Mutating a minibinder against an antibiotic biosynthesis monooxygenase family protein

The target was an Actinomycetes protein of the antibiotic biosynthesis monooxygenase family, or possibly one domain of it.

Target sequence: MITLDGFDGALPLPAQLDALDIDQLGGAVTVVNVFVAPEGKKEEVVAAWTLDAKIMQAQQGYVRAQLYSAPGDSPVLVNVAVWESAAALATAINNIEFRQTLARYPDGTISHPQMVQPVAIPGVCGT

Starting binder: GAREVKRIAENLRGQFKAEAEEMERSKDVTPEQTARFKEDSEHSLRFYAKVIKKKEAQEAAAAQ

Backbone model:
């Protein structure tokens, strides 16, 4: 089973949503999720993520996702997933079929999910 | 509206309870994993409670 550990103070994604004022989450939200696979288990993490992704693709408000693999022998994978709103993200992460797929990850898989939004910096990014 | 979100939250509460009970009976799930699932479930339900209160206030204002 996966261990969920947030970057910004070890808050899992349900706690991140619960802690924020939902009036401040207008527009699209992005989840960056950094996985650390157990030794020799990176392909199993990809397989488990694939089951998750198929469920998430069917949810209203899903926009897109991309799984990235750190090159070489690194155990690190990164998912970047975009949702139309925090409400859509909440519905998706609380889908019980999705929650049940968390058991499909090999024991010792660590996940660092963080909900983010783009920062608009003229001439640089997000405009 | 608020009524629809209430139904969603009630269904989720039942589903979370059933899943936690199954996890407690599983030989492959540690007590710590079950506790984390329950904690995450309570955060999700509190999130929906906030959404419900907001929609109820909006619907009450619109009815005036």
């Amino acid at each position: 089973m996966i261990t969920l550990d947030g970057f910004d103070g070890a808050l899992p994604l349900p706690a991140q949503l619960d802690a924020l004022d939902i009036d401040q989450l207008g527009g699209a939200v992005t989840v960056v999720n950094v996985f650390v696979a157990p030794e020799g288990k990176k392909e199993e993490v990809v397989a488990a993520w694939t089951l998750d992704a198929k469920i998430m693709q069917a949810q209203q408000g899903y926009v897109r996702a991309q799984l990235y693999s750190a090159p070489g022998d690194s155990p690190v994978l990164v998912n970047v997933a975009v949702w139309e709103s925090a409400a859509a993200l909440a519905t998706a992460i609380n889908n019980i079929e999705f929650r049940q797929t968390l058991a499909r990850y090999p024991d010792g898989t660590i996940s660092h999910p963080q909900m983010v939004q783009p920062v608009a910096i003229p001439g640089v990014c997000g405009t | 509206g608020a009524r629809e979100v209430k139904r969603i939250a009630e269904n989720l509460r039942g589903q979370f309870k059933a899943e936690a009970e199954e996890m407690e009976r599983s030989k492959d799930v540690t007590p710590e994993q079950t506790a984390r699932f329950k904690e995450d479930s309570e955060h999700s339900l509190r999130f929906y409670a906030k959404v419900i209160k907001k929609k109820e206030a909006q619907e009450a204002a619109a009815a005036q």

All structures and effects on binding here were computed, so they are plausible estimates and not measurements.

R46K was predicted to bind about as well as its parent, the starting design. In the binder's second helix, Arg46 had formed a salt bridge with target Asp18, which lysine only grazed. New contacts elsewhere, including a salt bridge from binder Lys54 to target Asp21, may have compensated. The parent was kept.

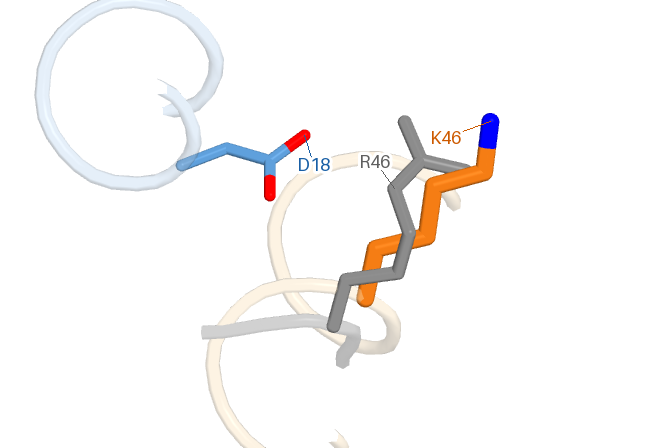
R46K beside target Asp18, with the old side chain in gray, the new one in orange and target residues in blue. Here and below, any dashes link polar atoms that lie close in one sampled model; only those that persist from model to model count as bonds in the text.

Q33G left computed binding essentially unchanged. Binder Gln33 had rested against target Met1, and glycine gave up most of that contact, suggesting that it mattered little. The mutation was not retained.

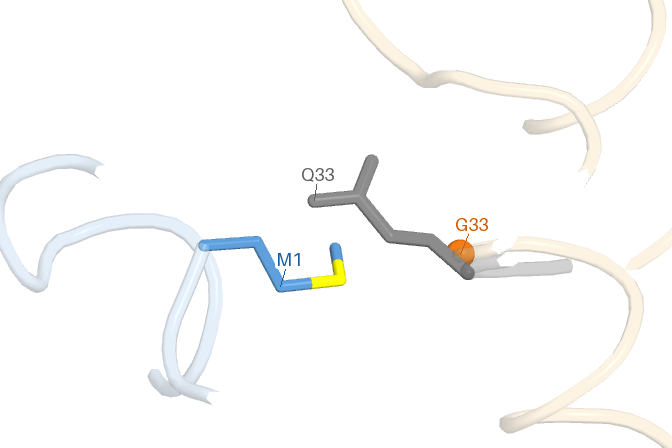
Q33G beside target Met1.

F47K was predicted to bind far worse. Binder Phe47 had packed against target Leu17 and Ala90, and with lysine the complex could not be placed reliably. A charged side chain presumably suited this nonpolar patch poorly.

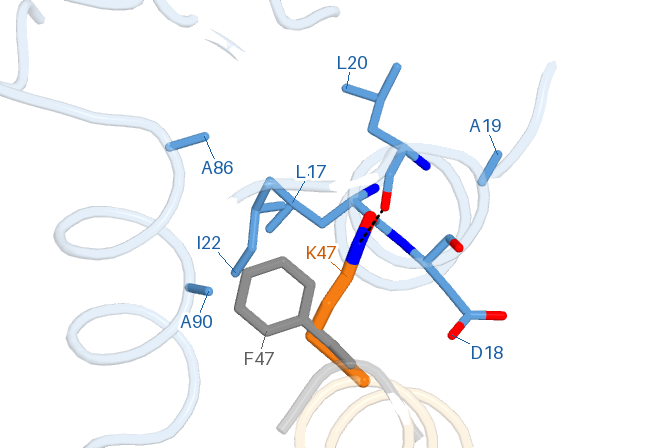
F47K near target Leu17, Asp18 and Ala90.

With Q33V+Y48P, computed binding fell steeply, and no dependable binding mode emerged. Binder Tyr48 had hydrogen-bonded to the backbone of target Thr91 and leaned on target Asn94. Proline cannot donate that bond and tends to break helices, making it a likelier cause than valine at the tolerant position 33, though neither was tested alone.

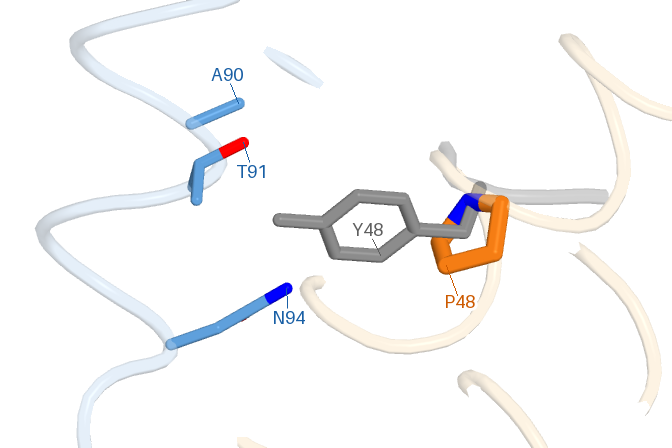
Y48P near target Ala90, Thr91 and Asn94.

R46F+Y48Q+K54R was expected to reduce affinity greatly. It removed the charge facing target Asp18 and the ring near target Thr91, and altered the side chain touching target Ile22. The modelled arrangement was too uncertain to separate these effects.

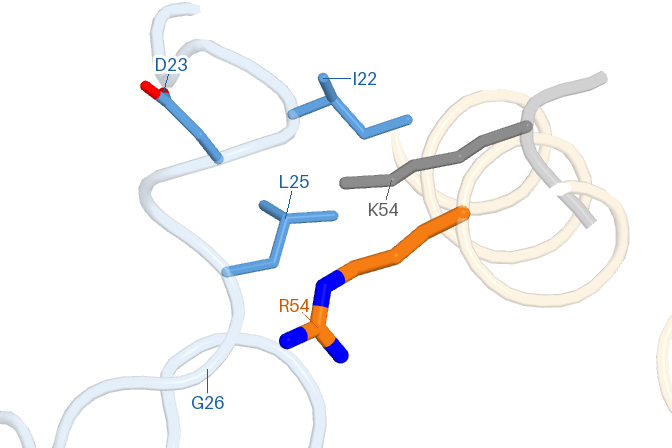
K54R near target Ile22, Leu25 and Gly26.

R36L lowered computed binding. Binder Arg36 had donated a hydrogen bond to the backbone of target Leu4. Leucine, shorter and nonpolar, made no lasting contact, so this position seemed to benefit from a long polar side chain.

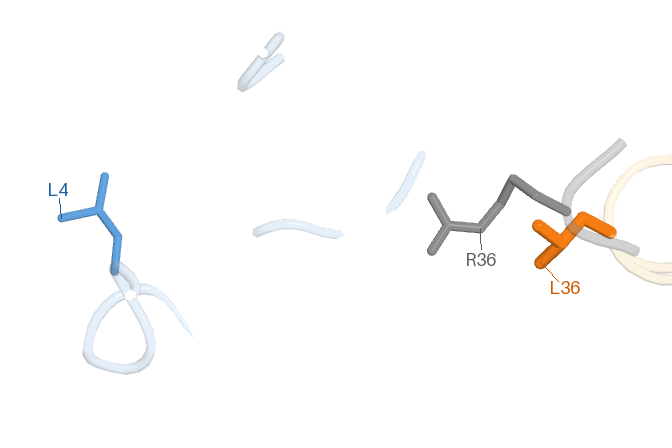
R36L beside target Leu4.

H43F+K54F was predicted to bind better and became the parent. Binder Phe43 covered target Pro14, Ala15 and Asp18 as histidine had, without the hydrogen bond to Asp18. Binder Phe54 took over lysine's contact with target Ile22, plausibly a better match for that hydrophobic residue, and binder Phe47 now also touched target Asp18. Neither mutation could be credited alone.

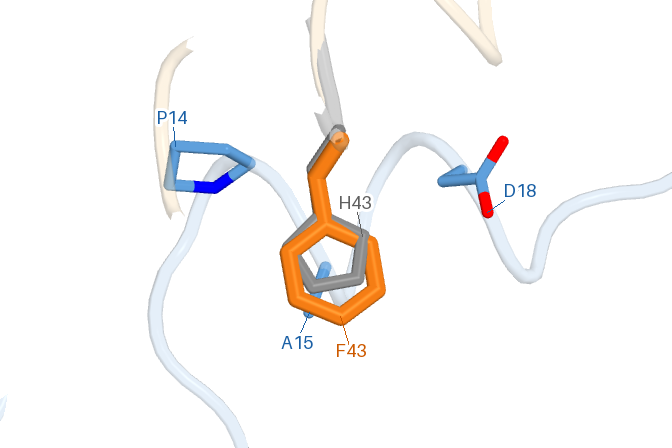
H43F against target Pro14, Ala15 and Asp18.

K50E+F54I sent computed binding sharply down, leaving the binder's placement uncertain. Binder Lys50 had bonded to both the carboxylate and the backbone of target Asp18, which glutamate would probably repel. Isoleucine also removed the ring lying on target Ile22, so both mutations may have contributed.

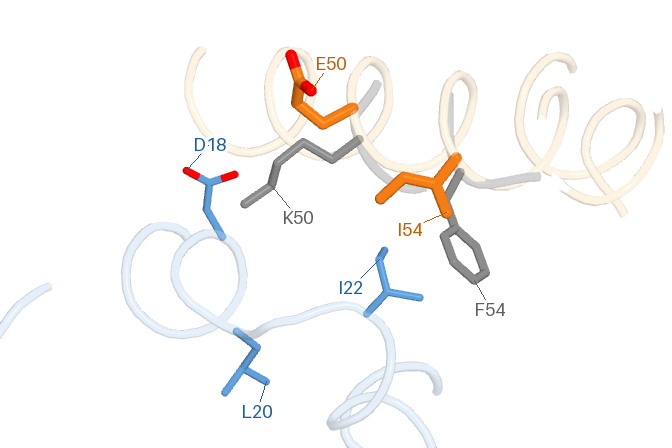
K50E+F54I laid onto the parent's pose, near target Asp18, Leu20 and Ile22.

Q15E was expected to reduce affinity. Gln15, in the binder's first helix, had packed against target Ile96, and glutamate lost that contact. A charge may have been less suitable than a neutral amide beside this nonpolar residue.

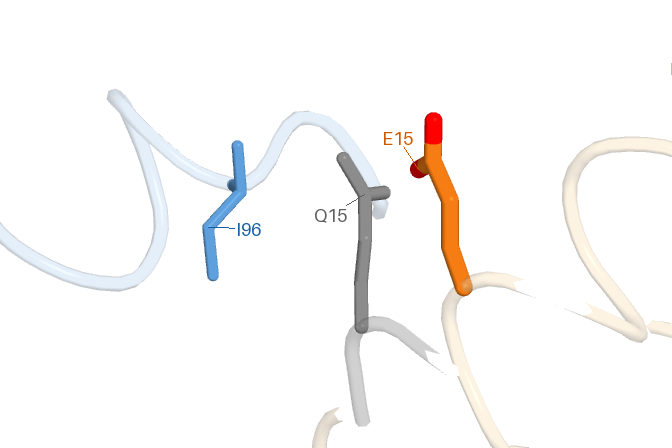
Q15E beside target Ile96.

For R36I+R46T, predicted binding was much worse. Binder Thr46 still touched target Asp18 but could not form arginine's salt bridge. Position 36 had no persistent contact in either this parent or the mutant. Since R46K had been tolerated, losing both positive charges may have mattered, but the contacts did not fully explain so large a drop.

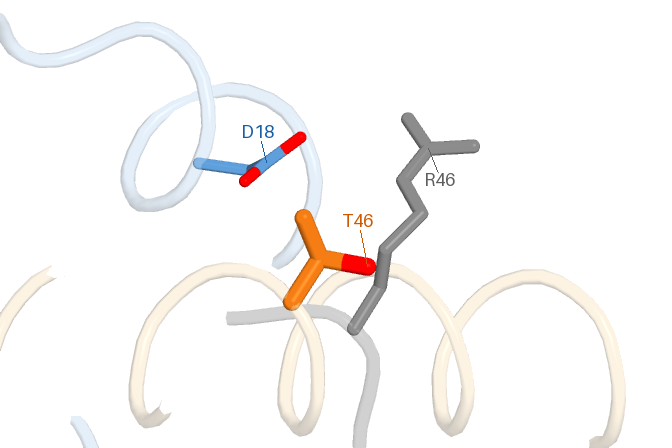
R46T beside target Asp18.

F37Y was predicted to bind worse. Like phenylalanine, binder Tyr37 packed against target Arg99 and hydrogen-bonded to it, although the earlier bond had come from the backbone. Binder Arg36 also gained a salt bridge with target Asp5. The contacts gave no clear reason for the decline.

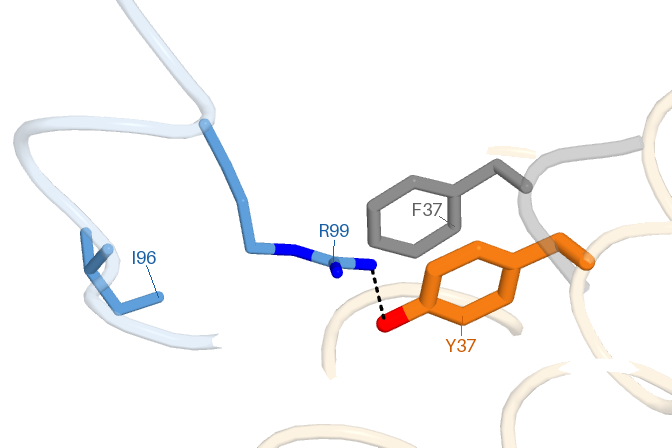
F37Y near target Ile96 and Arg99.

S44F raised computed binding and was carried into the new parent. Binder Ser44 had hydrogen-bonded to target Asn94, whereas phenylalanine packed among target Pro14, Leu17, Ile93 and Asn94. The ring apparently filled a largely hydrophobic space that serine had left open. Binder Phe54 also reached target Gly26 and binder Arg36 paired with target Asp5, while binder Glu19, Phe37 and Phe47 lost some packing.

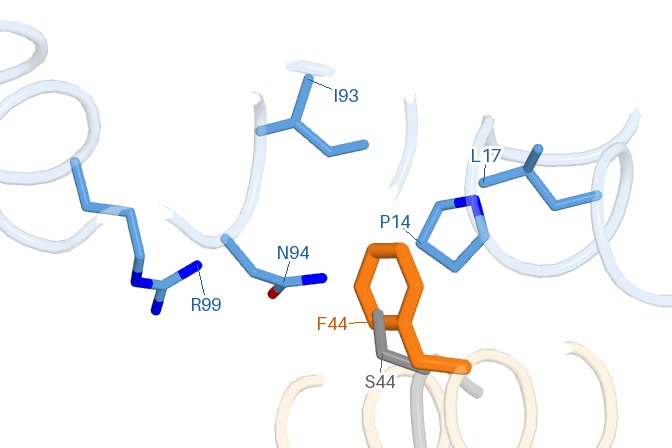
S44F among target Pro14, Leu17, Ile93 and Asn94.

D40G was expected to reduce affinity severely. Binder Asp40 had rested on target Pro14, and the glycine mutant found no reliable position on the target. Glycine removed that packing and may also have loosened the helix.

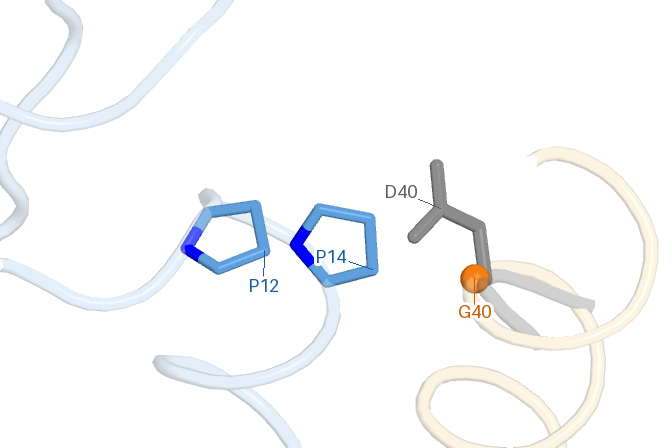
D40G laid onto the parent's pose, near target Pro12 and Pro14.

G14P+Q33E+F43H was predicted to bind better, and all three mutations passed into the parent. The restored binder His43 kept the packing on target Pro14, Ala15 and Asp18 and recovered its hydrogen bond to Asp18. The binder's own Pro14 had no steady contact, and its Glu33 only brushed target Met1. Binder Val51 gained contact with target Leu25, while binder Arg36 lost a bond to the target Leu4 backbone. Histidine offered the most direct explanation, but its share was not isolated.

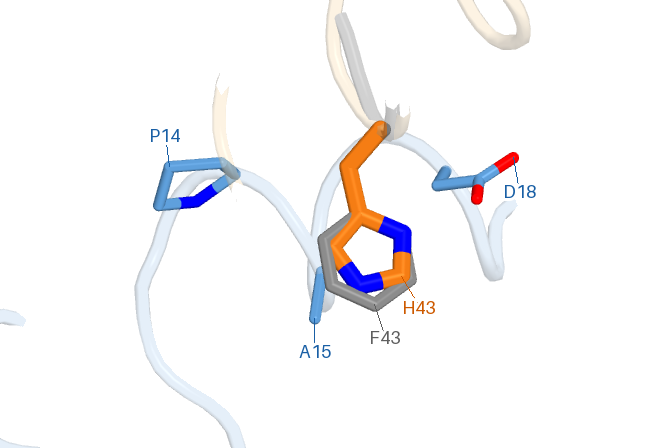
F43H against target Pro14, Ala15 and Asp18.

Computed binding dropped heavily with F47L. By now binder Phe47 sat among target Leu17, Leu25, Ala86, Ala87 and Ala90, and leucine yielded no trustworthy arrangement. Together with F47K, this suggested that the pocket needed a large flat ring, and that hydrophobicity alone was not enough.

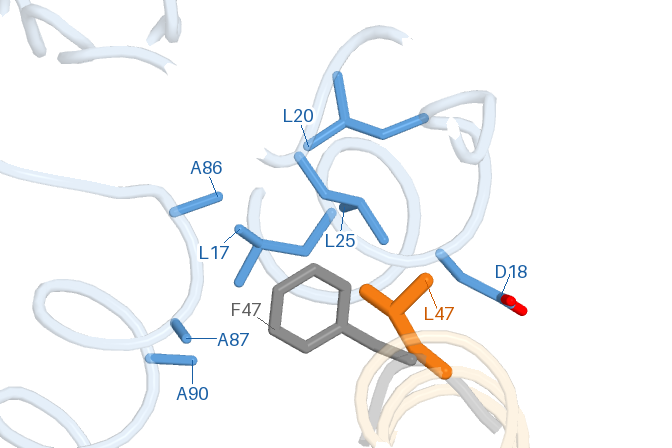
F47L laid onto the parent's pose, near target Leu17, Leu25, Ala86, Ala87 and Ala90.

D40Y+Y48V+V51L was predicted to bind much worse. Binder Tyr40 added contact with target Pro12, but binder Val48 lost tyrosine's packing on target Ala90 and its hydrogen bonds to target Thr91. Binder Leu51 kept target Ala87 and lost target Leu25. Binder Leu12, Gln15 and Phe44 also shed contacts, hinting at a wider shift that no single mutation could be blamed for.

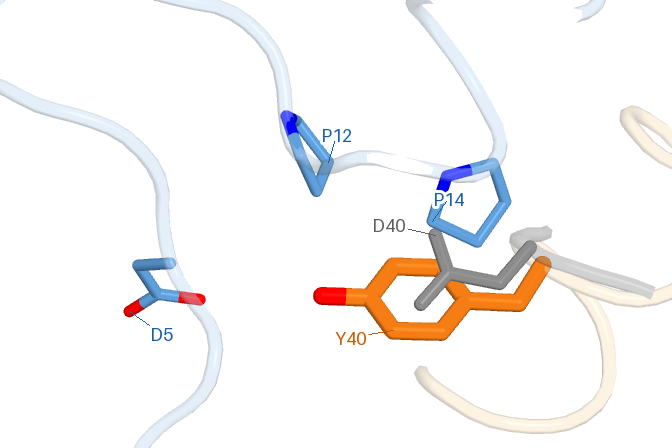
D40Y near target Asp5, Pro12 and Pro14.

Q15E+F16Y+E33S was expected to leave affinity about the same. Binder Glu15 lost glutamine's contact with target Ile96 and its bond to the target Asn94 backbone, and binder Ser33 no longer reached target Met1. Binder Tyr16 kept the packing on target Asn94 and added a hydrogen bond to it, while binder Arg36 gained contacts with target Leu4 and Pro12. These gains may have offset the cost of Q15E. The parent stayed.

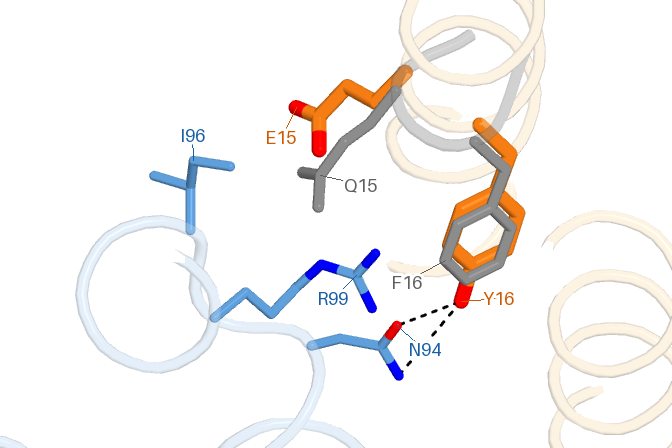
F16Y and Q15E near target Asn94, Ile96 and Arg99.

With H43Y, computed binding went down. Binder Tyr43 covered the same target Pro14, Ala15 and Asp18 but lacked histidine's hydrogen bond to Asp18. Phenylalanine had also lacked it, in an improved double mutant, so the bond appeared helpful without being essential.

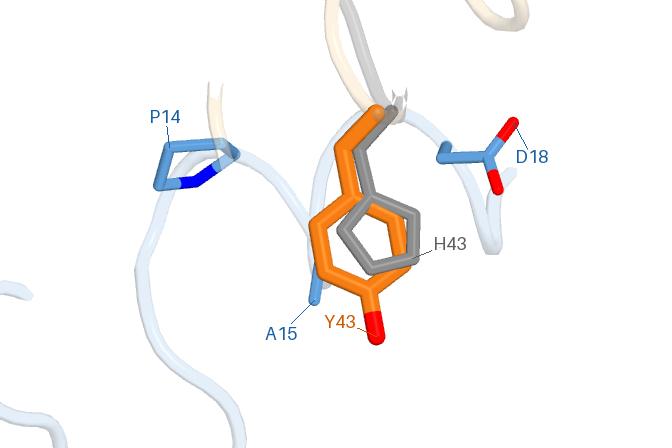
H43Y against target Pro14, Ala15 and Asp18.

R36Q+H43F+F47L was predicted to bind far worse, with no credible placement on the target. It removed the charge paired with target Asp5, the histidine bonded to target Asp18 and the ring beside target Leu17 and Leu25. F47L alone had caused a large drop, so little could be learned about the other two mutations.

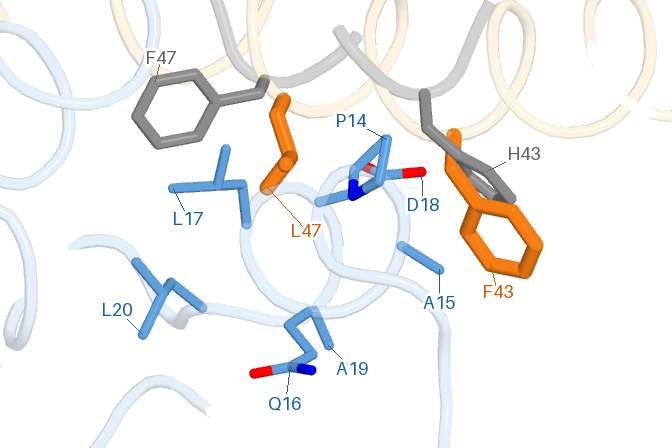
F47L and H43F laid onto the parent's pose, near target Pro14, Leu17 and Asp18.

The best design was the remaining parent, which differed from the start by G14P+Q33E+S44F+K54F. It was predicted to bind far better than the start, with a confidently modelled interface.

Final binder: GAREVKRIAENLRPQFKAEAEEMERSKDVTPEETARFKEDSEHFLRFYAKVIKFKEAQEAAAAQ

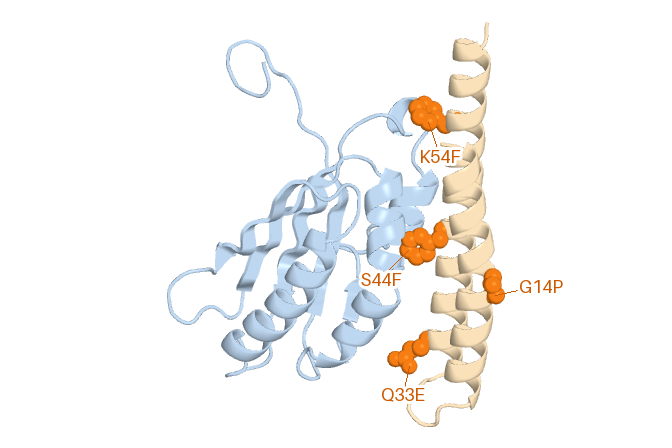
The final complex, with the target in pale blue, the binder in pale orange and side chains that differ from the start as orange spheres.

The predictions favored a row of hydrophobic side chains along the binder's second helix. Phe44 lay between target Pro14, Leu17 and Ile93, and Phe47 between target Leu17, Leu25 and Ala90. Val51 and Phe54 extended the row over target Ala87, Leu25 and Ile22, though neither was tested alone. Binder Tyr48 added a ring with a hydroxyl for target Thr91, and every mutant lacking it fared much worse, always alongside other mutations.

Around this core, the predictions favored hydrogen-bond donors and positive charges facing the target's acidic residues: binder His43, Arg46 (or lysine) and Lys50 around target Asp18, and binder Arg36 near target Asp5. On the first helix, they favored neutral Gln15 beside target Ile96, with Leu12 and Phe16 resting on target Asn94. Binder position 33 was tolerant. On the binder, they disfavored lysine or leucine at 47, glycine at 40, leucine at 36 and tyrosine at 37 or 43, and probably also proline at 48 and a negative charge at 50.